The target is a bacterial protein containing a uracil-DNA glycosylase-like domain. Its binding site combines a loop and helix near the N-terminus with helices, strands and loops from the second half of the chain, and the binder is a 118-residue nanobody (VHH). All structures and binding outcomes are computational estimates, and none has been measured.

Target sequence: MREPMIKEDRSENLRQLLKQVSACRLCEKQLEPRPVVQASVQSKILIIGQAPGIKVHKSGVPWDDASGKRLRQWLGLEPETFYDAETVAIVPSAFCYPGKGKQGDLPPPKLCFDTWHQQIIEQLNKVELTLLIGQYAQALYLPTDTKTTLSENVGNYQHYAAQGIWPLPHPSPRNRHWFAKHLWFEQDLVPKLQNQIKQLLS

Starting nanobody: DVQLVESGGGLVQPGGSLRLSCVASGFSIILSAVGWVRQAPGKGLEWVSEIHFSGDAYYADSVKGRFAISRDNAKNTLYLQMNRLKPEDTAVYYCARGESKFGDIVYAGQGTQVTVSS

The predicted pose of the binder on its target:
Amino acid sequence: MREPMIKEDRSENLRQLLKQVSACRLCEKQLEPRPVVQASVQSKILIIGQAPGIKVHKSGVPWDDASGKRLRQWLGLEPETFYDAETVAIVPSAFCYPGKGKQGDLPPPKLCFDTWHQQIIEQLNKVELTLLIGQYAQALYLPTDTKTTLSENVGNYQHYAAQGIWPLPHPSPRNRHWFAKHLWFEQDLVPKLQNQIKQLLS
Amino acid sequence: DVQLVESGGGLVQPGGSLRLSCVASGFSIILSAVGWVRQAPGKGLEWVSEIHFSGDAYYADSVKGRFAISRDNAKNTLYLQMNRLKPEDTAVYYCARGESKFGDIVYAGQGTQVTVSS
Repeated sequence: MREPMIKEDRSENLRQLLKQVSACRLCEKQLEPRPVVQASVQSKILIIGQAPGIKVHKSGVPWDDASGKRLRQWLGLEPETFYDAETVAIVPSAFCYPGKGKQGDLPPPKLCFDTWHQQIIEQLNKVELTLLIGQYAQALYLPTDTKTTLSENVGNYQHYAAQGIWPLPHPSPRNRHWFAKHLWFEQDLVPKLQNQIKQLLS
Repeated sequence: DVQLVESGGGLVQPGGSLRLSCVASGFSIILSAVGWVRQAPGKGLEWVSEIHFSGDAYYADSVKGRFAISRDNAKNTLYLQMNRLKPEDTAVYYCARGESKFGDIVYAGQGTQVTVSS
């Protein structure tokens, strides 16, 4: 007589984990909790940004702002695909809007990352392409042994792309001067990224 | 495409050592759980070891204390240091992605042959 073998169900584990995230109030003394995250064990593309902005906080929809429209254009994705968790996971460095500081939004809280991020990412075992959008996401996950600037990370994209990692600048309209100074981003990087995504999803 | 390319196998005497390497492409090992499985002649696959996102390493009882898993995140490369090898370790060794507790370990490479014989 064989004893029953108990295996964990990865999909059920992620579902329960996201349910816990949606109810998280760890930062309620510093911000208004409204976690914004999208993930499935089937996701092939992973997007790690900084944190929800104020429009995303109000709507609860990830990247539901001008930056999101530009991001979808860079990726060559229609909203139907971008918001399909079975295709695209959206797991920012912190899940709640951090509030405003003097120079824009406050940085993502480290507590949120330390509590949730590794647990969620570990469940996404089918991801083949990861976008690290902005300096906070890149500092957390870009495999380098030194601190590097955003421009250095993005400029070295061909090296990281071989590992399925694409460091990107934030698509905010506020970054227009960066894009004007780095024309190769839209002329060279974006078409290569779009082609990689098209091949992945075909 | 996801690719896993194993190397470093060979013929070694009992008590000897080998170091296996696995170069991953098409995904990042820093964002995944990766590990080693093996298949002895005429037998099914046996889970050997895995290293998780956190860097925590896990081993089958049959190799604990003798094998050490490690990774080089900058090279997207996984290693298995095998010491005090026994004839029972003779197998084709495959690099794999996934976690033993979910039963979702997949491998795709040709593997690398390890033969332990006097």

Numbering is sequential along each chain and follows no antibody scheme. Each trial is compared with the reference, the best design so far, which is initially the starting nanobody.

## Trial 1: D104Q

D104Q is predicted to be severely damaging. Binder D104 forms a salt bridge with target R10 and a hydrogen bond with N125, whereas the glutamine variant cannot be placed reliably on the target. Glutamine can still form hydrogen bonds, so the missing negative charge is the likely cause.

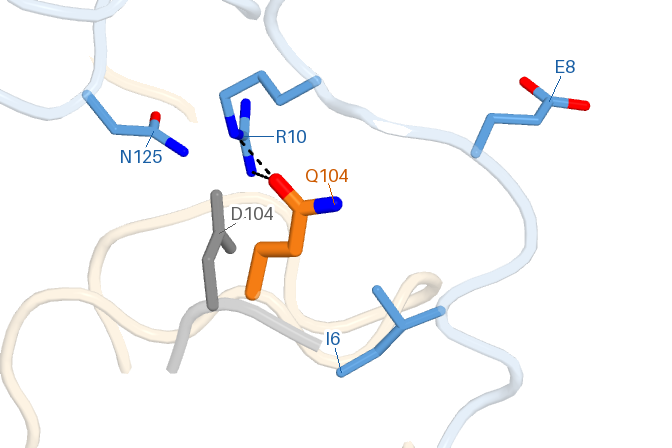
D104Q beside target R10 and N125, with the old side chain gray, the new one orange and target residues blue. Throughout, dashed lines are the polar contacts of just the one model drawn; the text goes by what most predictions agree on, which may be fewer bonds.

## Trial 2: F27P

F27P greatly underperforms in silico. Binder F27 only grazes target V127 and Q163, so its contacts do not explain why the variant lacks a dependable binding mode. Proline may distort the loop that presents binder S28 to the backbone of target Q163.

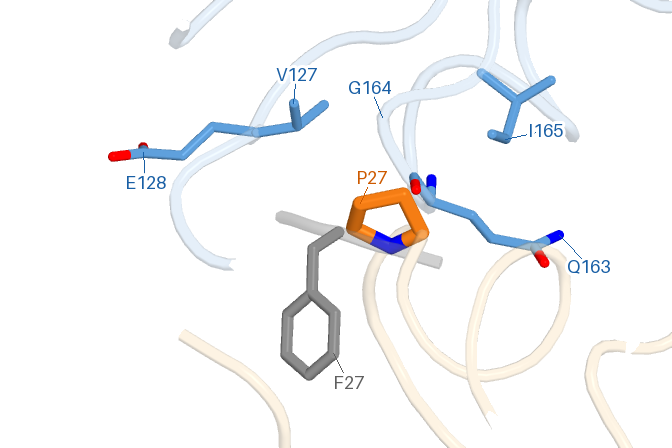
F27P near target V127, Q163 and I165.

## Trial 3: F102Y

F102Y is predicted to bind more tightly and becomes the reference. Like phenylalanine, tyrosine lies against target E8, D9 and R10, but it turns simple contacts with N13 and Q123 into hydrogen bonds. Its hydroxyl probably suits these two amide residues.

Elsewhere, binder V106 meets target N125 and binder Y107 gains a hydrogen bond to E128. Binder L31 and E99 stop resting against target I121 and E122, respectively, and binder K101 loses its salt bridge with E8.

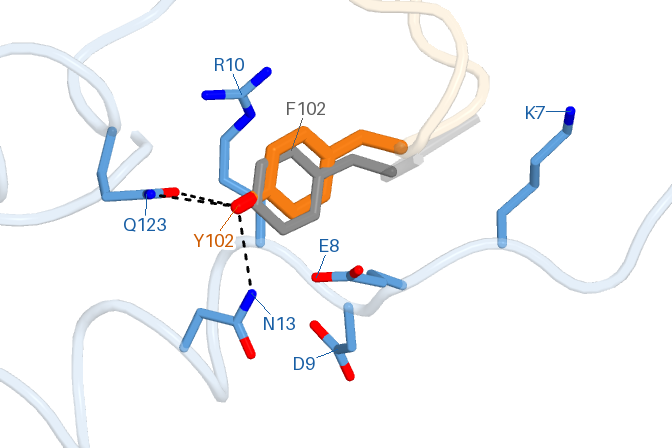
F102Y among target E8, D9, R10, N13 and Q123.

## Trial 4: F27R

F27R gives a poorer predicted binder. Where phenylalanine makes only marginal contact, arginine hydrogen-bonds to the target backbone at N125 and V127. However, binder R97 loses its bonds to those same residues, suggesting that the two arginines compete for one site. Binder V2 also leaves target E128, and added contacts from binder S28 and L31 do not compensate.

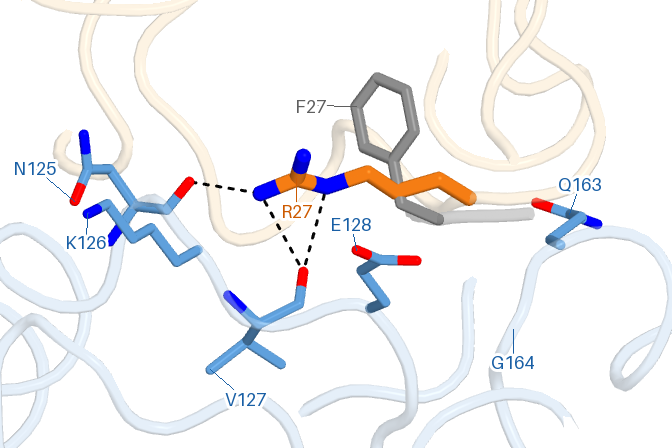
F27R beside target N125, V127 and E128.

## Trial 5: S28N

With S28N, predicted binding is much weaker. Binder S28 pairs its backbone with that of target Q163 and sits against I165, while the variant yields no trustworthy complex. The larger, polar asparagine may not fit where the two main chains approach so closely.

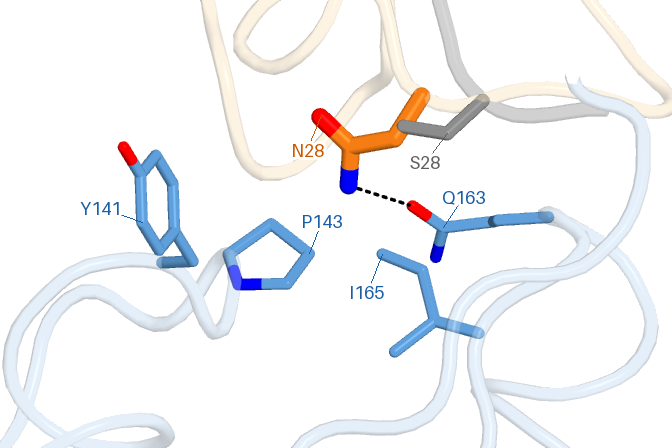
S28N near target Y141, Q163 and I165.

## Trial 6: V106H

V106H is predicted to be tolerated, with essentially no change in outcome, and is not carried forward. Valine touches target N125, whereas histidine finds no lasting partner, and the hydrogen bond from binder Y107 to target E128 also disappears. Both contacts therefore seem dispensable.

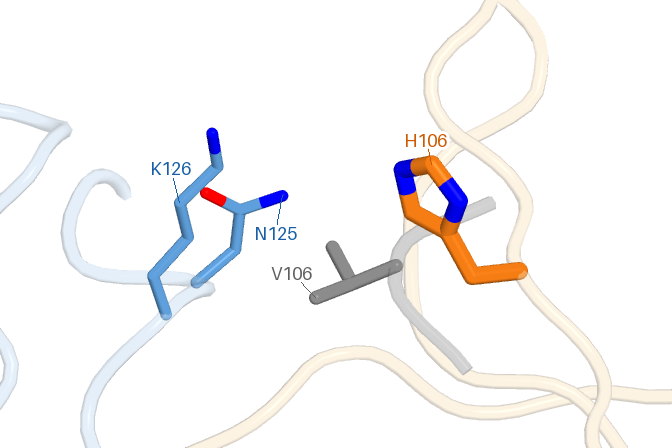
V106H beside target N125 and K126.

## Trial 7: Y102W

Y102W underperforms the reference in silico by a wide margin. Tyrosine rests against target E8, D9 and R10 and bonds to N13 and Q123, but the tryptophan variant has no well-defined placement. The indole is bulkier and lacks the hydroxyl, and either difference could spoil the fit.

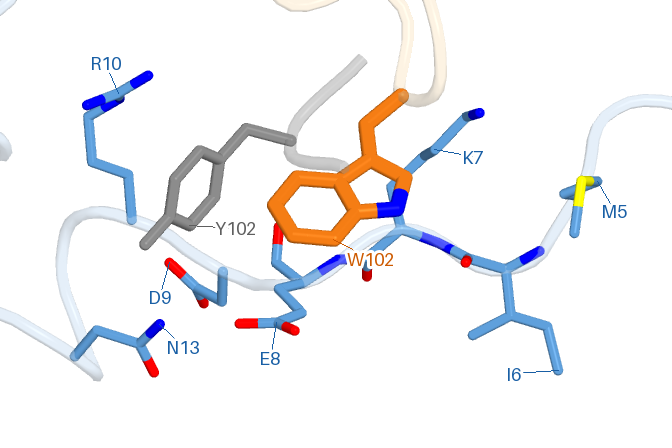
Y102W laid onto the reference pose, with target E8, D9, R10 and N13.

## Trial 8: K101T

K101T makes a far poorer predicted binder. Binder K101 lies along target E8, and their backbones share a hydrogen bond. The variant's contacts are too uncertain to describe, but a short, β-branched threonine may both cover less of E8 and alter the loop's shape.

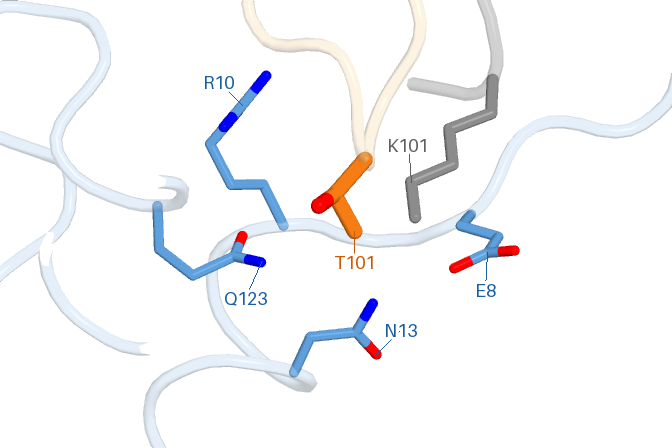
K101T superimposed on the reference pose, with target E8, R10, N13 and Q123.

## Trial 9: K101R

K101R is predicted to bind far more weakly. Arginine preserves the positive charge next to target E8, yet no reliable complex emerges. Charge alone thus appears insufficient, and the slender, flexible chain of lysine may be what fits against E8.

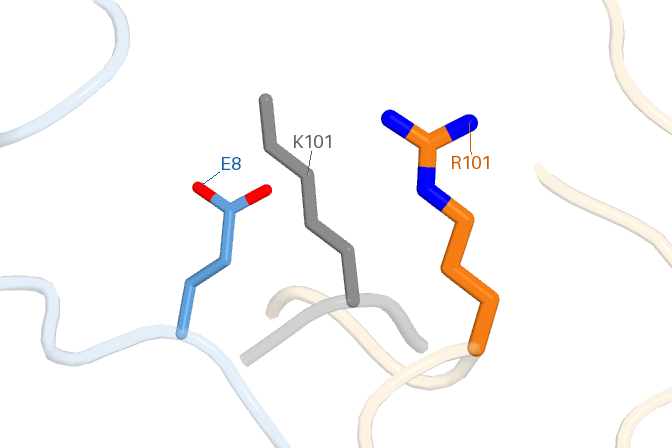
K101R laid onto the reference pose beside target E8.

## Trial 10: I30F

I30F is roughly neutral in silico, so the reference keeps isoleucine. Binder I30 only brushes target Y141 and P143, while phenylalanine settles against Y141. The added aromatic contact brings no evident benefit, which suggests a permissive position at the edge of the interface.

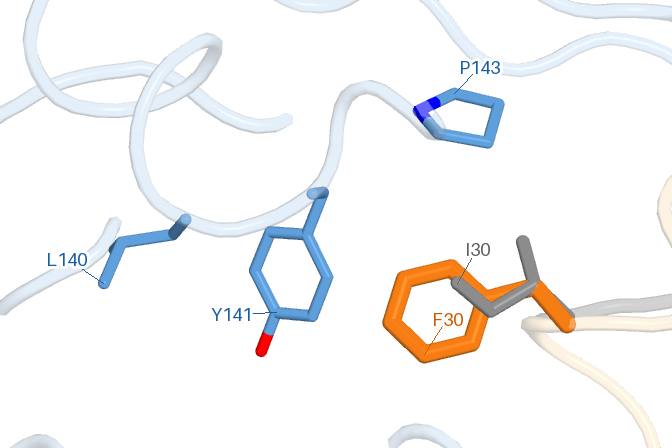
I30F near target L140, Y141 and P143.

## Trial 11: S28A

S28A is predicted to be strongly advantageous and joins F102Y in the reference. Alanine keeps both of serine's interactions, the backbone hydrogen bond with target Q163 and the contact with I165. A methyl group probably suits the nonpolar I165 better than a hydroxyl does, consistent with the poor showing of the larger, polar asparagine.

Binder I30 now rests against target Y141. Binder V106 and Y107 lose their contacts with target N125 and E128, the same ones that seem dispensable in trial 6.

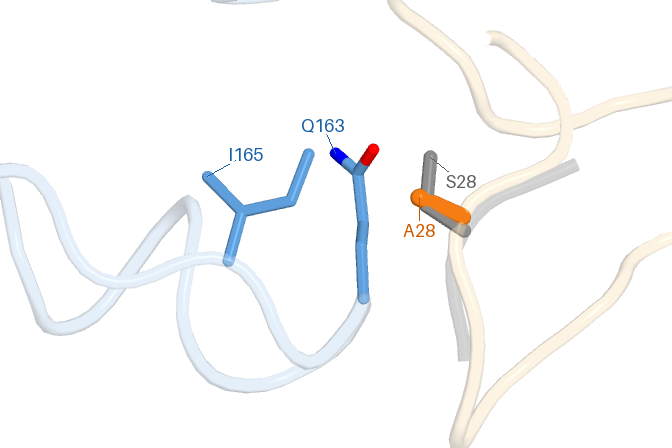
S28A beside target Q163 and I165.

## Trial 12: E99Y

E99Y is predicted to be highly damaging. Binder E99 forms a salt bridge with target R10, although it also lies near the like-charged E122. Tyrosine removes that potential repulsion and leans on E122, but gives up the salt bridge. Pairing with R10 apparently matters more than avoiding the acidic neighbor.

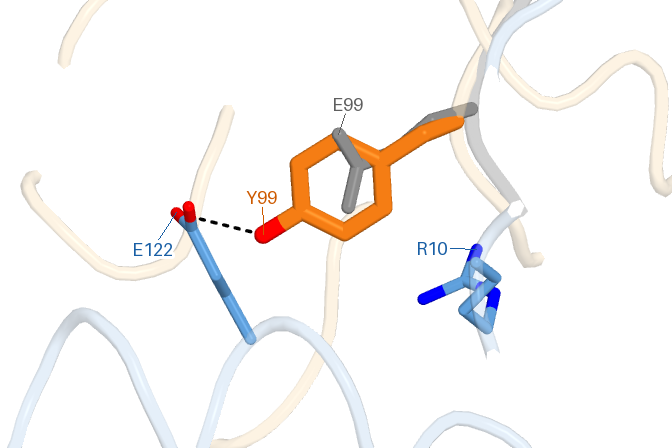
E99Y with target R10 and E122.

## Trial 13: Y102F

Y102F, which restores the starting residue, greatly underperforms in silico. Without the hydroxyl, the side chain cannot hydrogen-bond to target N13 and Q123, and the binder's placement becomes uncertain. The direction agrees with trial 3 and indicates that tyrosine remains important with binder A28 present.

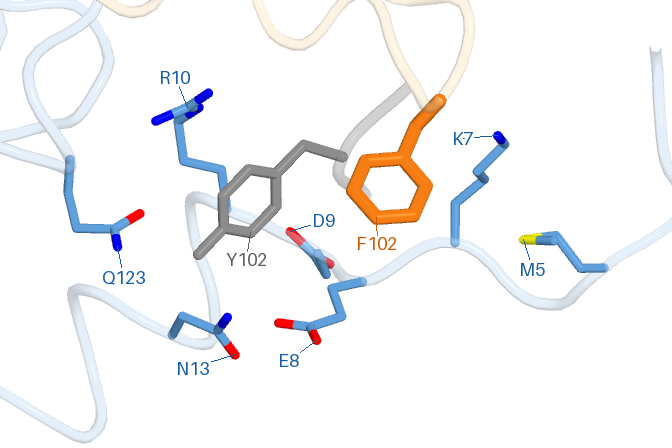
Y102F overlaid on the reference pose, with target E8, R10, N13 and Q123.

## Trial 14: K101R

K101R, now in a reference carrying S28A, is again a much poorer predicted binder. This time a complex is modelled, but arginine holds no persistent target contact, losing both the packing and the backbone bond that lysine makes with target E8. A regained hydrogen bond between binder Y107 and target E128 does not offset the loss.

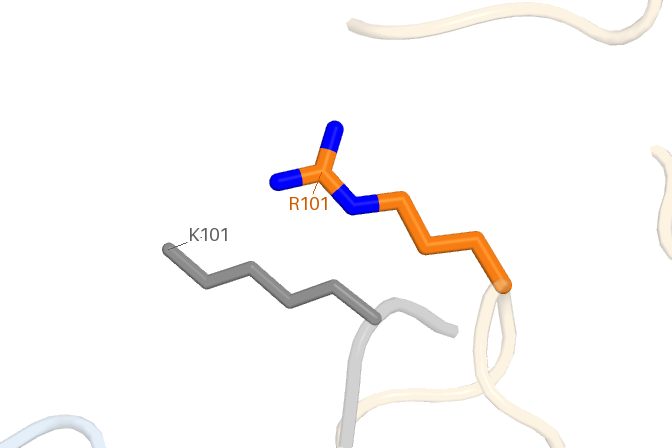
K101R with the reference binder laid onto the new pose, where no target residue is close enough to draw.

## Trial 15: Y102D

Predicted binding is far weaker with Y102D, and the variant has no credible docked arrangement. Aspartate lacks the ring that covers target E8, D9 and R10, and is probably too short to reach N13 and Q123. It may also be repelled by the acidic E8 and D9.

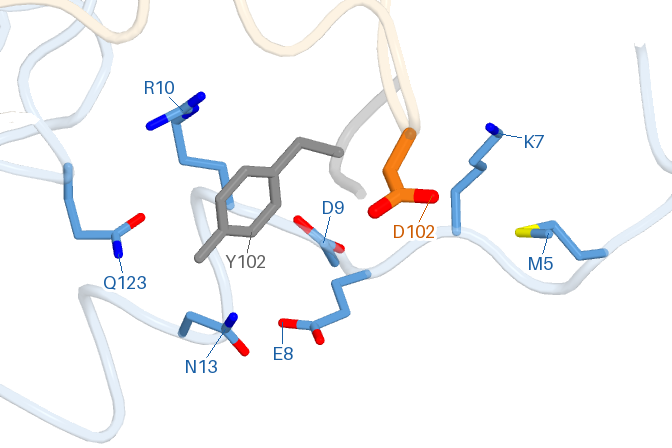
Y102D laid onto the reference pose, with target E8, D9, R10, N13 and Q123.

## Final design and target preferences

The best design of the series is S28A+F102Y. It far outperforms the starting nanobody in silico, and its interface is predicted with confidence.

Final nanobody: DVQLVESGGGLVQPGGSLRLSCVASGFAIILSAVGWVRQAPGKGLEWVSEIHFSGDAYYADSVKGRFAISRDNAKNTLYLQMNRLKPEDTAVYYCARGESKYGDIVYAGQGTQVTVSS

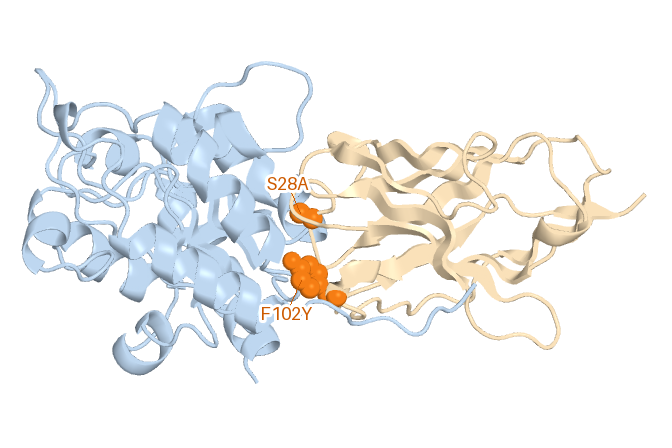
The final complex, with the target pale blue, the binder pale orange and the side chains of binder A28 and Y102 as orange spheres.

At the target's N-terminal segment, the predictions favor a closely specified binder loop. Position 102 calls for tyrosine, which combines packing against target E8, D9 and R10 with hydrogen bonds to N13 and Q123. Lysine is preferred at 101, alongside target E8, and acidic side chains at 99 and 104 pair with target R10.

Across the rest of the site, the predictions favor a small, nonpolar residue at binder position 28, against target I165 and backbone-bonded to Q163, with phenylalanine retained at 27. Binder L31 and F53 provide hydrophobic packing around target Y141, and binder R97 holds the target backbone at N125 and V127, although none of these three is varied. Binder positions 30 and 106 each accept the one substitution tried, without benefit.

The predictions disfavor removing either negative charge beside target R10, placing proline or arginine at binder position 27, and introducing asparagine at 28. They also argue against threonine or arginine at 101 and phenylalanine, tryptophan or aspartate at 102, two positions where even conservative mutations are costly in silico.